Student: One phenylalanine near the end of a target helix catches my eye, because so much of the binder crowds around it. The target is the SMODS and SLOG-associating 2TM effector domain-containing protein from the Rhizobium/Agrobacterium group, possibly one domain of it. The binder is a 78-residue minibinder, two helices joined by a loop.
Target sequence: MVVSPDENGQQLAIEEYKYVRDMLKTNIDIMEKNESLILLAMAAVYGFLIKDLKFEFGHATLSLIVPFALSLFGYLRYRALDRVIGVHNDYLQGIEARHPVFLGWTQFYRKEKEKKSTETSLRSSRDLFWRSLIGGSGAIFLLANTIPLCKN
Starting binder sequence: MDFDDDDDDLKKEFKRIKKLDKRTLRQDKMMVAILEPIVDIVFALAKEDGKDDDGFGILVKVALSEFKDYDEDLEQLL

Co-folded model of the target and the binder:
Amino acid sequence: MVVSPDENGQQLAIEEYKYVRDMLKTNIDIMEKNESLILLAMAAVYGFLIKDLKFEFGHATLSLIVPFALSLFGYLRYRALDRVIGVHNDYLQGIEARHPVFLGWTQFYRKEKEKKSTETSLRSSRDLFWRSLIGGSGAIFLLANTIPLCKN
Amino acid sequence: MDFDDDDDDLKKEFKRIKKLDKRTLRQDKMMVAILEPIVDIVFALAKEDGKDDDGFGILVKVALSEFKDYDEDLEQLL
């Protein structure tokens, strides 16, 4: 049957595996929702500012830095989450290599490896998404603050 | 080979993962804490101009609340 030291080591590995897997799932969910929440916040700020913007309002054109700051913070959060997800995946791969008792769990692990090229493509799309938001909001800020110069 | 050495290596890796998770959560809380006053500045400028919120402030507050809820979800796993 099961020897107590081997069973304790396997049980501890199962508990640590579940912790890291739960963190991985939570971080992936947060990364996906972070995009919608930053977009919502940026749209709300733009809608609020543009609704009452006039060319004479210096406060309004300077406040356009806020959507840029939001997009930058969203990108920084994305980068931190992406790094943590990578570390968690590396740990799960390591624990599955050391403890064959996780063979039933390796079906999920094998699927993640087979989808690695898909994950790379999704990562590139998310990186482009954030860079576009930063570039777009930055361009809007710069254009709004240079329009009076063009009128002259 | 020594089973105790393998189990000790996994314990060390797990402790490193937990330290990373705690550091990352603290950094995220700090980033959210910086974001809140920036949003407050936008609404303060609008108040000086006599603008009504028209529900846009509610939308921004919902987004900020969701950022904090995600931090709480991560903290519960730690």
């Amino acid at each position: 049957m099961v020897v107590s030291p081997d069973e304790n080591g396997q049980q501890l590995a199962i508990e640590e595996y579940k912790y890291v897997r739960d963190m991985l799932k939570t971080n992936i969910d947060i990364m996906e929702k972070n995009e919608s929440l930053i977009l919502l916040a940026m749209a709300a700020v733009y809608g609020f500012l543009i609704k009452d913007l006039k060319f004479e309002f210096g406060h309004a054109t300077l406040s356009l830095i806020v959507p840029f700051a939001l997009s930058l913070f969203g990108y920084l959060r994305y980068r931190a989450l992406d790094r943590v997800i990578g570390v968690h995946n590396d740990y799960l791969q390591g624990i599955e290599a050391r403890h064959p008792v996780f063979l039933g769990w390796t079906q999920f692990y094998r699927k993640e490896k087979e989808k690695k090229s898909t994950e790379t493509s999704l990562r590139s799309s998310r990186d482009l998404f954030w860079r576009s938001l930063i570039g777009g909001s930055g361009a809007i800020f710069l254009l709004a603050n240079t329009i009076p110069l063009c009128k002259n | 080979m020594d089973f105790d050495d393998d189990d000790d290596d996994l314990k060390k890796e797990f402790k490193r993962i937990k330290k990373l998770d705690k550091r990352t959560l603290r950094q995220d809380k700090m980033m959210v804490a910086i974001l809140e006053p920036i949003v407050d500045i936008v609404f303060a400028l609008a108040k000086e101009d006599g603008k009504d919120d028209d529900g846009f402030g509610i939308l921004v507050k919902v987004a900020l609340s969701e950022f904090k809820d995600y931090d709480e979800d991560l903290e519960q796993l730690l």

Tutor: That phenylalanine is the target's F48. In the starting model, the binder's V42, F43, A46, K51 and F56 all touch it. From there, binder helix 1 runs along target residues such as F73, R77, V87 and Y91, while helix 2 lies over L37, I30 and M23. Everything we say about structure or binding here is a computer's prediction; none of it has been measured at the bench.

Student: I'll start mid-helix 1 with D21N. D21 hydrogen-bonds to the target's Y19 and H88 and touches M23. Is this substitution something I'd regret ordering, binding-wise?

Tutor: Probably; predicted binding gets worse. The model finds no trustworthy placement for N21, so its new contacts can't be read. Asparagine is close in size but uncharged, so the lost negative charge may be what matters.

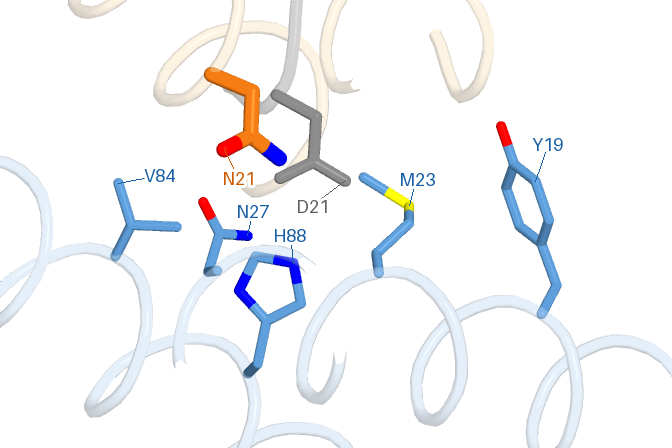
Close-up of D21N, with the old side chain in gray, the new one in orange and target residues Y19, M23, N27, V84 and H88 in blue. Only one of the repeated predictions is pictured each time, with dashes for its possible hydrogen bonds; a bond that most other predictions lack is treated as absent in the text.

Student: One helical stretch earlier is F14, which sits against the target's E16, Y19, V20 and Y91. Does the F14M variant outperform the working design at binding?

Tutor: No, it is predicted to underperform. M14's placement is too uncertain to interpret. Methionine is greasy but not aromatic, and a site with two tyrosines may favor the ring.

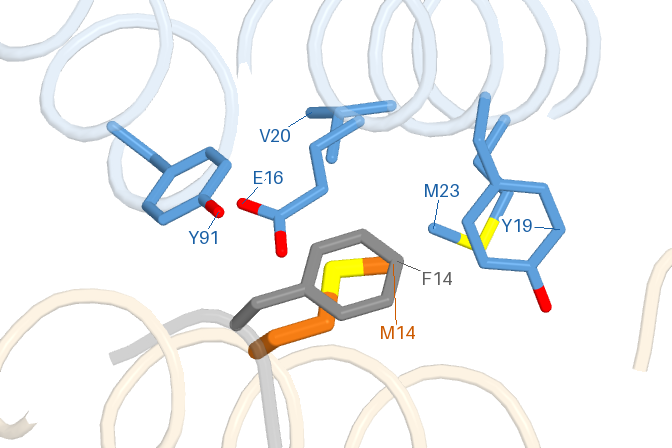
Close-up of F14M with target residues E16, Y19, V20, M23 and Y91.

Student: Same position, same old contacts, but a branched side chain: F14I. Is it an upgrade?

Tutor: No, a downgrade in the predictions. Again the pose is too unsure to give contacts for I14. Isoleucine is also greasy without a ring, so the same inference holds.

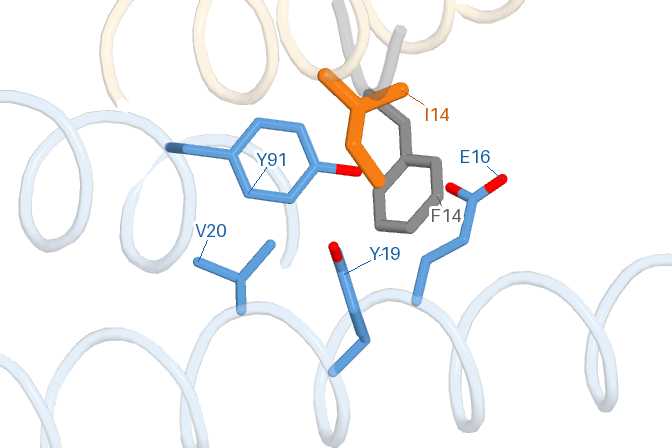
Close-up of F14I with target residues E16, Y19, V20 and Y91.

Student: Now helix 2. F67 touches the target's L37, I38 and R77. Would you keep the F67I variant or drop it?

Tutor: Keep it; predicted binding improves, and F67I joins the working design. I67 touches only L37, while the binder's D54 and F56 gain contact with the target's K51. Fewer direct contacts don't explain a gain. At most, a smaller greasy side chain still suits L37.

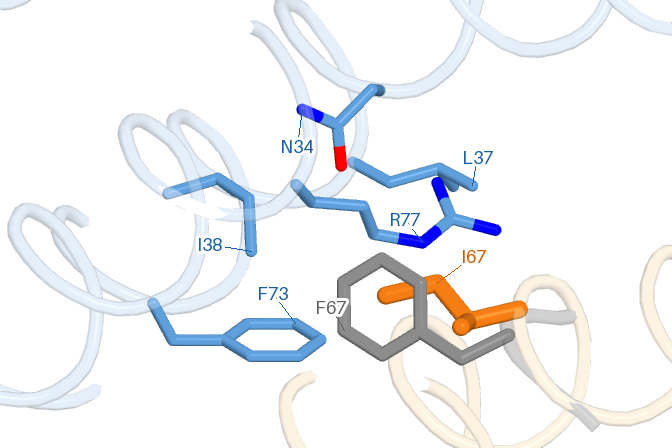
Close-up of F67I with target residues N34, L37, I38, F73 and R77.

Student: Back to D21, still hydrogen-bonded to the target's Y19 and H88 and touching M23. Is D21L something I'd regret ordering?

Tutor: Yes, going by the model: binding gets much worse. There is no reliable pose for L21. Leucine has neither charge nor any hydrogen-bonding group in its side chain, so it can't replace what aspartate offers those two residues.

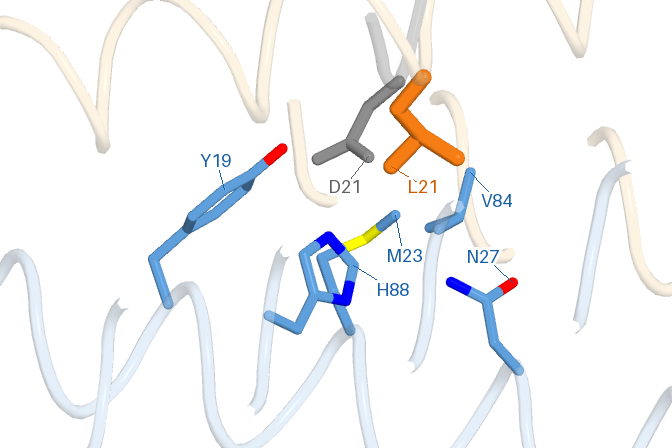
Close-up of D21L, laid onto the earlier design's pose, with target residues Y19, M23, N27, V84 and H88.

Student: Near the start of helix 1, L10 rests on the target's I95 and R98. Does the L10P variant outperform the working design?

Tutor: No, it is expected to underperform badly. P10 keeps R98 but loses I95, and further along D21 loses its hydrogen bond to Y19. Proline fits poorly inside a helix, so the damage may go beyond one side chain.

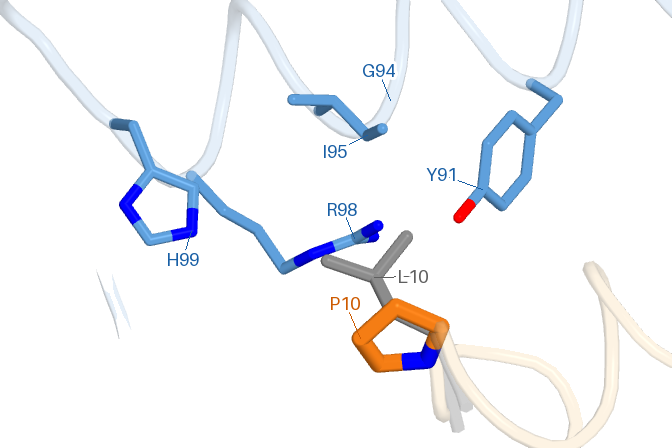
Close-up of L10P with target residues Y91, G94, I95, R98 and H99.

Student: F56 opens helix 2 and touches the target's A44, G47, F48 and K51. Is F56M an upgrade?

Tutor: No, a steep downgrade by prediction. M56 keeps A44 and F48 but loses G47 and K51. The neighboring binder loop also lets go of the target's K51: D52's backbone hydrogen bond and D54's salt bridge both vanish. Methionine lacks the flat ring that may suit F48.

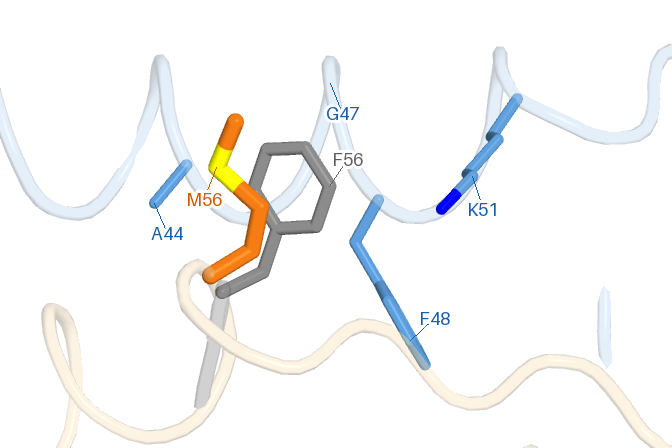
Close-up of F56M with target residues A44, G47, F48 and K51.

Student: In that loop, D53 touches the target's F48. Would you keep the D53S variant or drop it?

Tutor: Drop it; modelled binding suffers heavily. S53 still touches F48, and I17 gains H88, but binder residues D52 and D54 lose their links to the target's K51. Serine removes a negative charge close to that lysine, which may contribute.

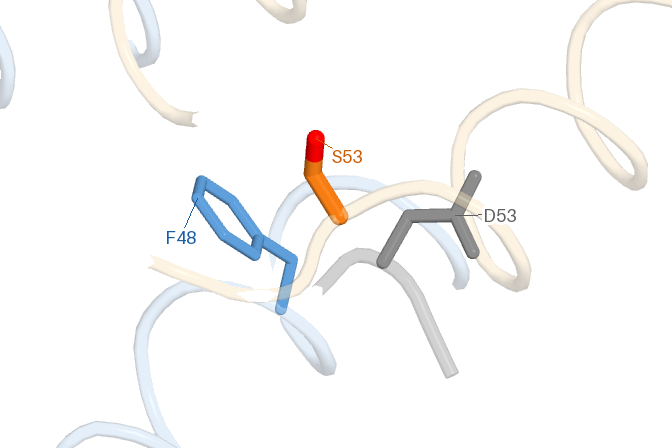
Close-up of D53S with target residue F48.

Student: A63 lies midway along helix 2, against the target's L37. Is A63G something I'd regret ordering?

Tutor: Probably, since binding is predicted to get far worse. G63 has no dependable pose. Glycine has no side chain to offer L37 and makes a helix more flexible, so either loss could matter.

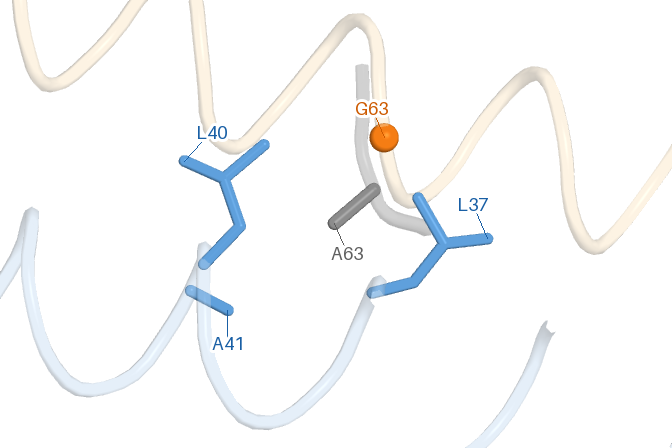
Close-up of A63G with target residues L37, L40 and A41.

Student: Another try at D21, with its hydrogen bonds to Y19 and H88 and its contact with M23. Does the D21H variant outperform the working design?

Tutor: No, the prediction has it far behind. H21 turns to other target residues, hydrogen-bonding to N27 and touching V84. Nearby, F14 loses E16, K18 loses Y19, and L20 trades V87 for R83, while T24 gains A80. Histidine is bulkier and lacks aspartate's negative charge, as do the other replacements tried here.

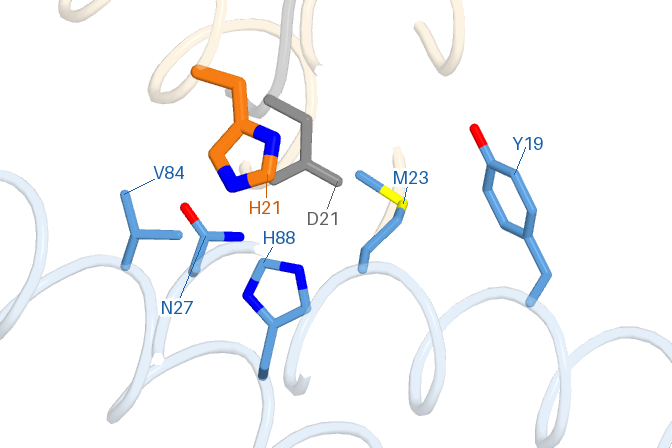
Close-up of D21H with target residues Y19, M23, N27, V84 and H88.

Student: Next is the binder's own K51, in the loop. It touches the target's F48, hydrogen-bonds to the backbone of L49 and forms a salt bridge with the target's D52. Is K51E an upgrade?

Tutor: No, the model calls it a downgrade. E51 still touches F48 and finds a new salt bridge with the target's K54, and I17 gains H88. But E51 now sits near the target's D52, and two negative charges repel, which likely outweighs the new pairing.

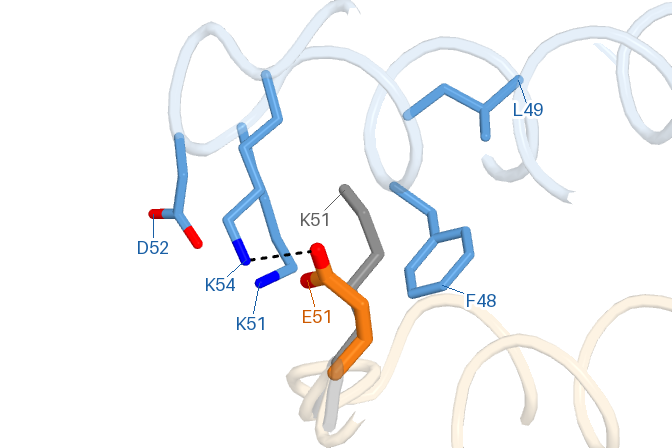
Close-up of K51E with target residues F48, L49, K51, D52 and K54.

Student: Let me revisit F14M now that the working design carries I67. F14 still touches E16, Y19, V20 and Y91. Would you keep this variant or drop it?

Tutor: Drop it; binding is again predicted to suffer. This time the pose is readable: M14 keeps Y19, V20 and Y91 but loses E16. Elsewhere D21 loses its hydrogen bond to Y19, T24 loses V84 and L74 loses M23, though I17 gains H88 and L77's backbone gains a hydrogen bond to Y19. The missing ring remains the simplest inference.

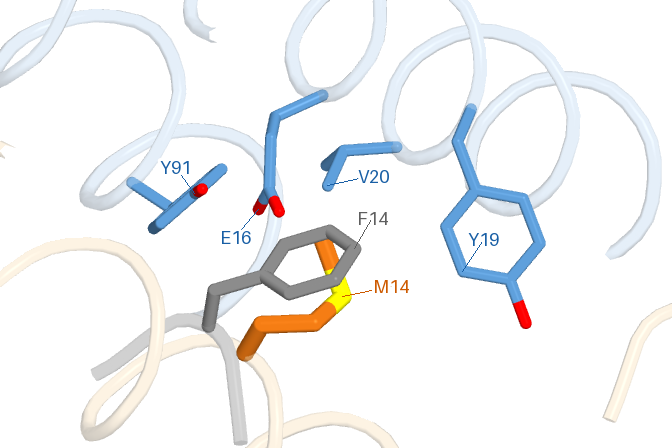
Close-up of F14M in the working design with target residues E16, Y19, V20 and Y91.

Student: In the middle of helix 1, D28 touches the target's R77 and forms a salt bridge with it. Is D28N something I'd regret ordering?

Tutor: No, it is predicted to improve binding by a wide margin, so D28N joins F67I in the working design. N28 still touches R77, now with a hydrogen bond from its backbone. T24 gains A80, V32 gains R77 and I67 gains I38, while D21 loses its hydrogen bond to Y19, Y70 its hydrogen bond to K33, and L77 its contact with D22. The contacts don't account for so large a gain. One possibility is that a neutral side chain is cheaper to bury than a charged one.

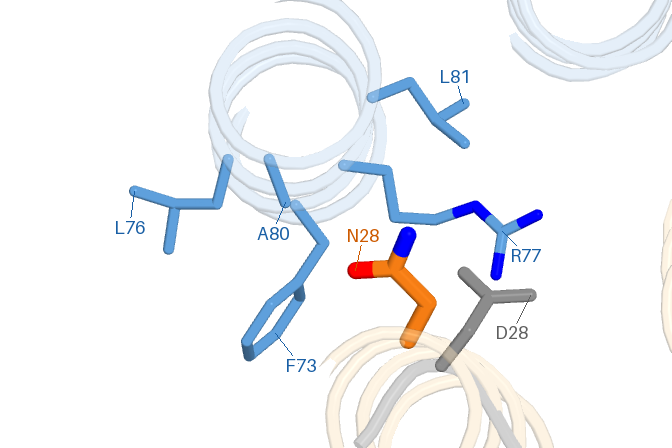
Close-up of D28N with target residues F73, L76, R77, A80 and L81.

Student: One turn earlier, T24 touches the target's A80 and V84. Does the T24N variant outperform the working design?

Tutor: No, it falls far short in the predictions. N24 keeps V84 but loses A80. V32 also loses R77, while I17 gains V20. Asparagine is more polar than threonine, a likely poor match for an alanine and a valine.

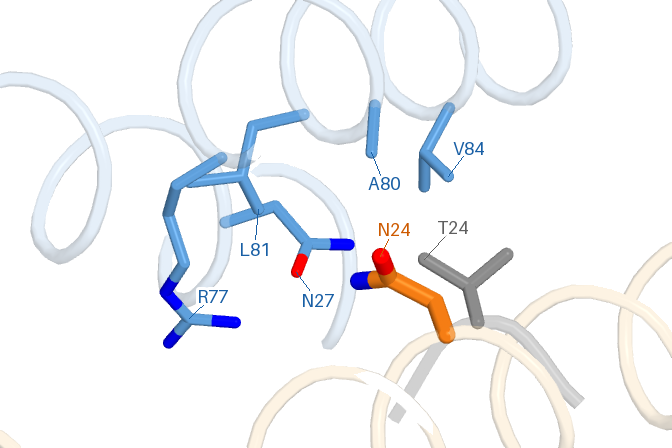
Close-up of T24N with target residues N27, R77, A80, L81 and V84.

Student: Back on helix 2, A63 still touches L37. Is A63S an upgrade?

Tutor: No, a severe downgrade, as modelled. S63 keeps L37 and I17 gains H88, but V32 loses R77 and L74 loses T26. Serine adds a polar group beside a greasy leucine, which may be unwelcome, though the contacts don't explain the size of the drop.

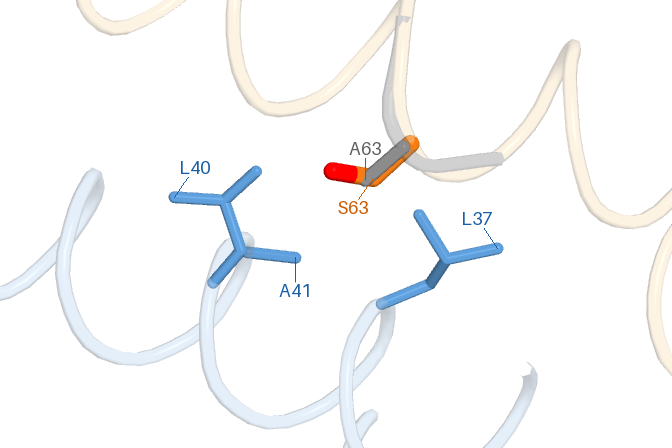
Close-up of A63S with target residues L37, L40 and A41.

Student: What about a big side chain at T24, which touches A80 and V84? Would you keep the T24W variant or drop it?

Tutor: Drop it; predicted binding suffers greatly, even though W24 reaches R77, A80, L81 and V84. D21 regains its hydrogen bond to Y19 and V32 touches F73 instead of R77. But M31 loses R77, and N28 swaps its backbone hydrogen bond to R77 for a side-chain one. Tryptophan is probably too bulky here and disturbs its neighbors.

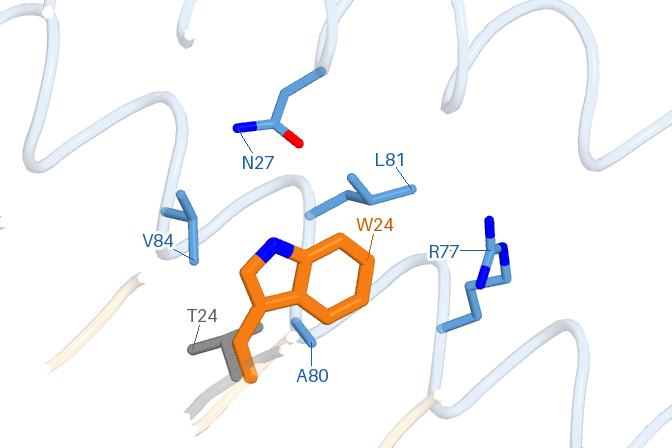
Close-up of T24W with target residues N27, R77, A80, L81 and V84.

Student: Further along helix 1, I34 touches the target's F73. Is I34T something I'd regret ordering?

Tutor: Not really; binding is predicted to stay about the same, so the working design stands. T34 still touches F73. This spot seems to tolerate a smaller, more polar side chain.

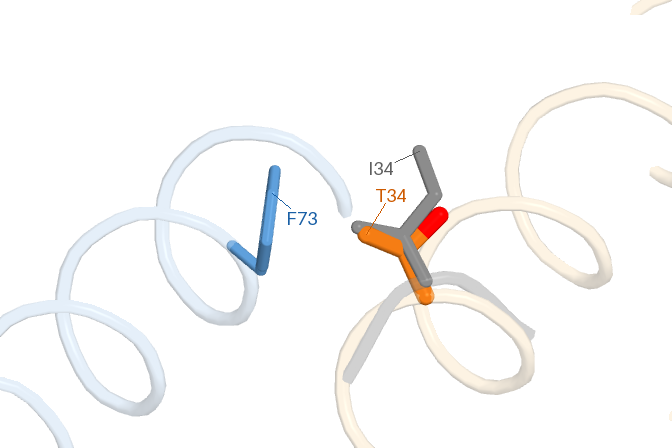
Close-up of I34T with target residue F73.

Student: In the loop, the binder's D52 makes a backbone hydrogen bond to the target's K51. Does the D52Y variant outperform the working design?

Tutor: No, they are predicted to perform about alike, and the working design is unchanged. Y52 has no steady target contact. A46 and the binder's K51 lose F48, and F56 loses the target's K51. In return, L45 and D49 gain hydrogen bonds to H59, and the binder's K51 touches A60. Gains and losses may roughly cancel.

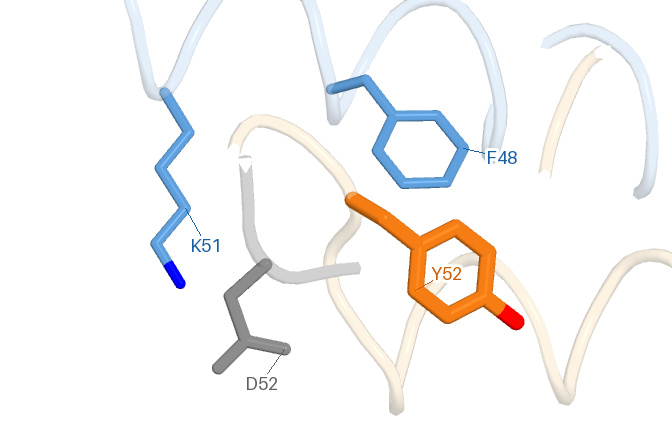
Close-up of D52Y with target residues F48 and K51.

Student: Near the end of helix 2, L74 nestles against the target's M23, T26 and I30. Is L74Q an upgrade?

Tutor: No, a downgrade by prediction. Q74 keeps M23 and I30, loses T26 and gains a hydrogen bond to N27. That bond apparently doesn't repay putting a polar side chain against greasy neighbors.

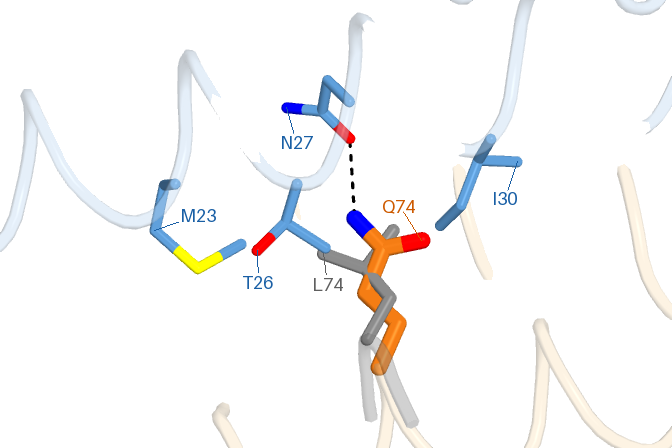
Close-up of L74Q with target residues M23, T26, N27 and I30.

Student: So which design stands at the end?

Tutor: The start plus F67I and D28N, predicted to bind far better than the start itself.
Final binder sequence: MDFDDDDDDLKKEFKRIKKLDKRTLRQNKMMVAILEPIVDIVFALAKEDGKDDDGFGILVKVALSEIKDYDEDLEQLL

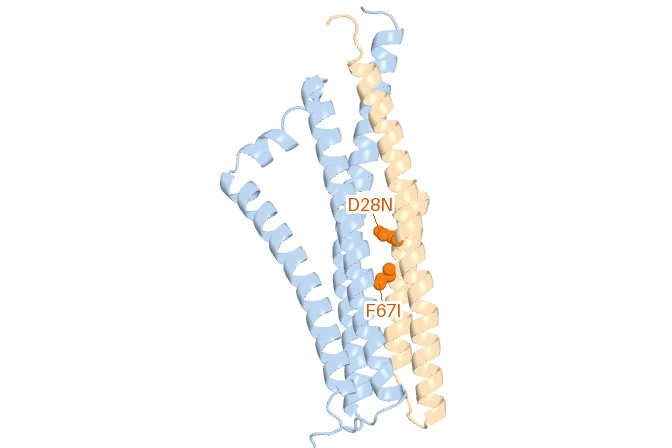
The whole final complex, with the target pale blue, the binder pale orange and the substituted side chains, N28 and I67, as orange spheres.

Student: What does this target want from a binder, then?

Tutor: The predictions favor an aromatic ring at F14, between Y19 and Y91, and another at F56, against F48; methionine fails at both, and isoleucine fails at F14. They favor a greasy side chain at L74, over M23 and I30, and leucine rather than proline at L10, by I95 and R98. Small side chains suit the tight spots: alanine at 63, where both glycine and serine lose badly, and threonine at 24, where neither asparagine nor tryptophan works.

Charge depends on position. Keep the acid at D21, near H88, since every replacement tried there loses. Keep D53 near the target's K51, and a positive charge at the binder's K51, facing the target's D52. Yet facing R77, neutral N28 is predicted to beat the acid, so a salt bridge isn't automatically worth having. At 67, isoleucine is favored over phenylalanine against L37, though the contacts don't say why. Positions 34 and 52 look forgiving, at least to the single change tried at each.

Above all, avoid proline within helix 1, polar groups against the greasy patches, and bulk where the helices sit close. A new contact alone is no promise of better binding: W24 gains several and is still predicted to lose.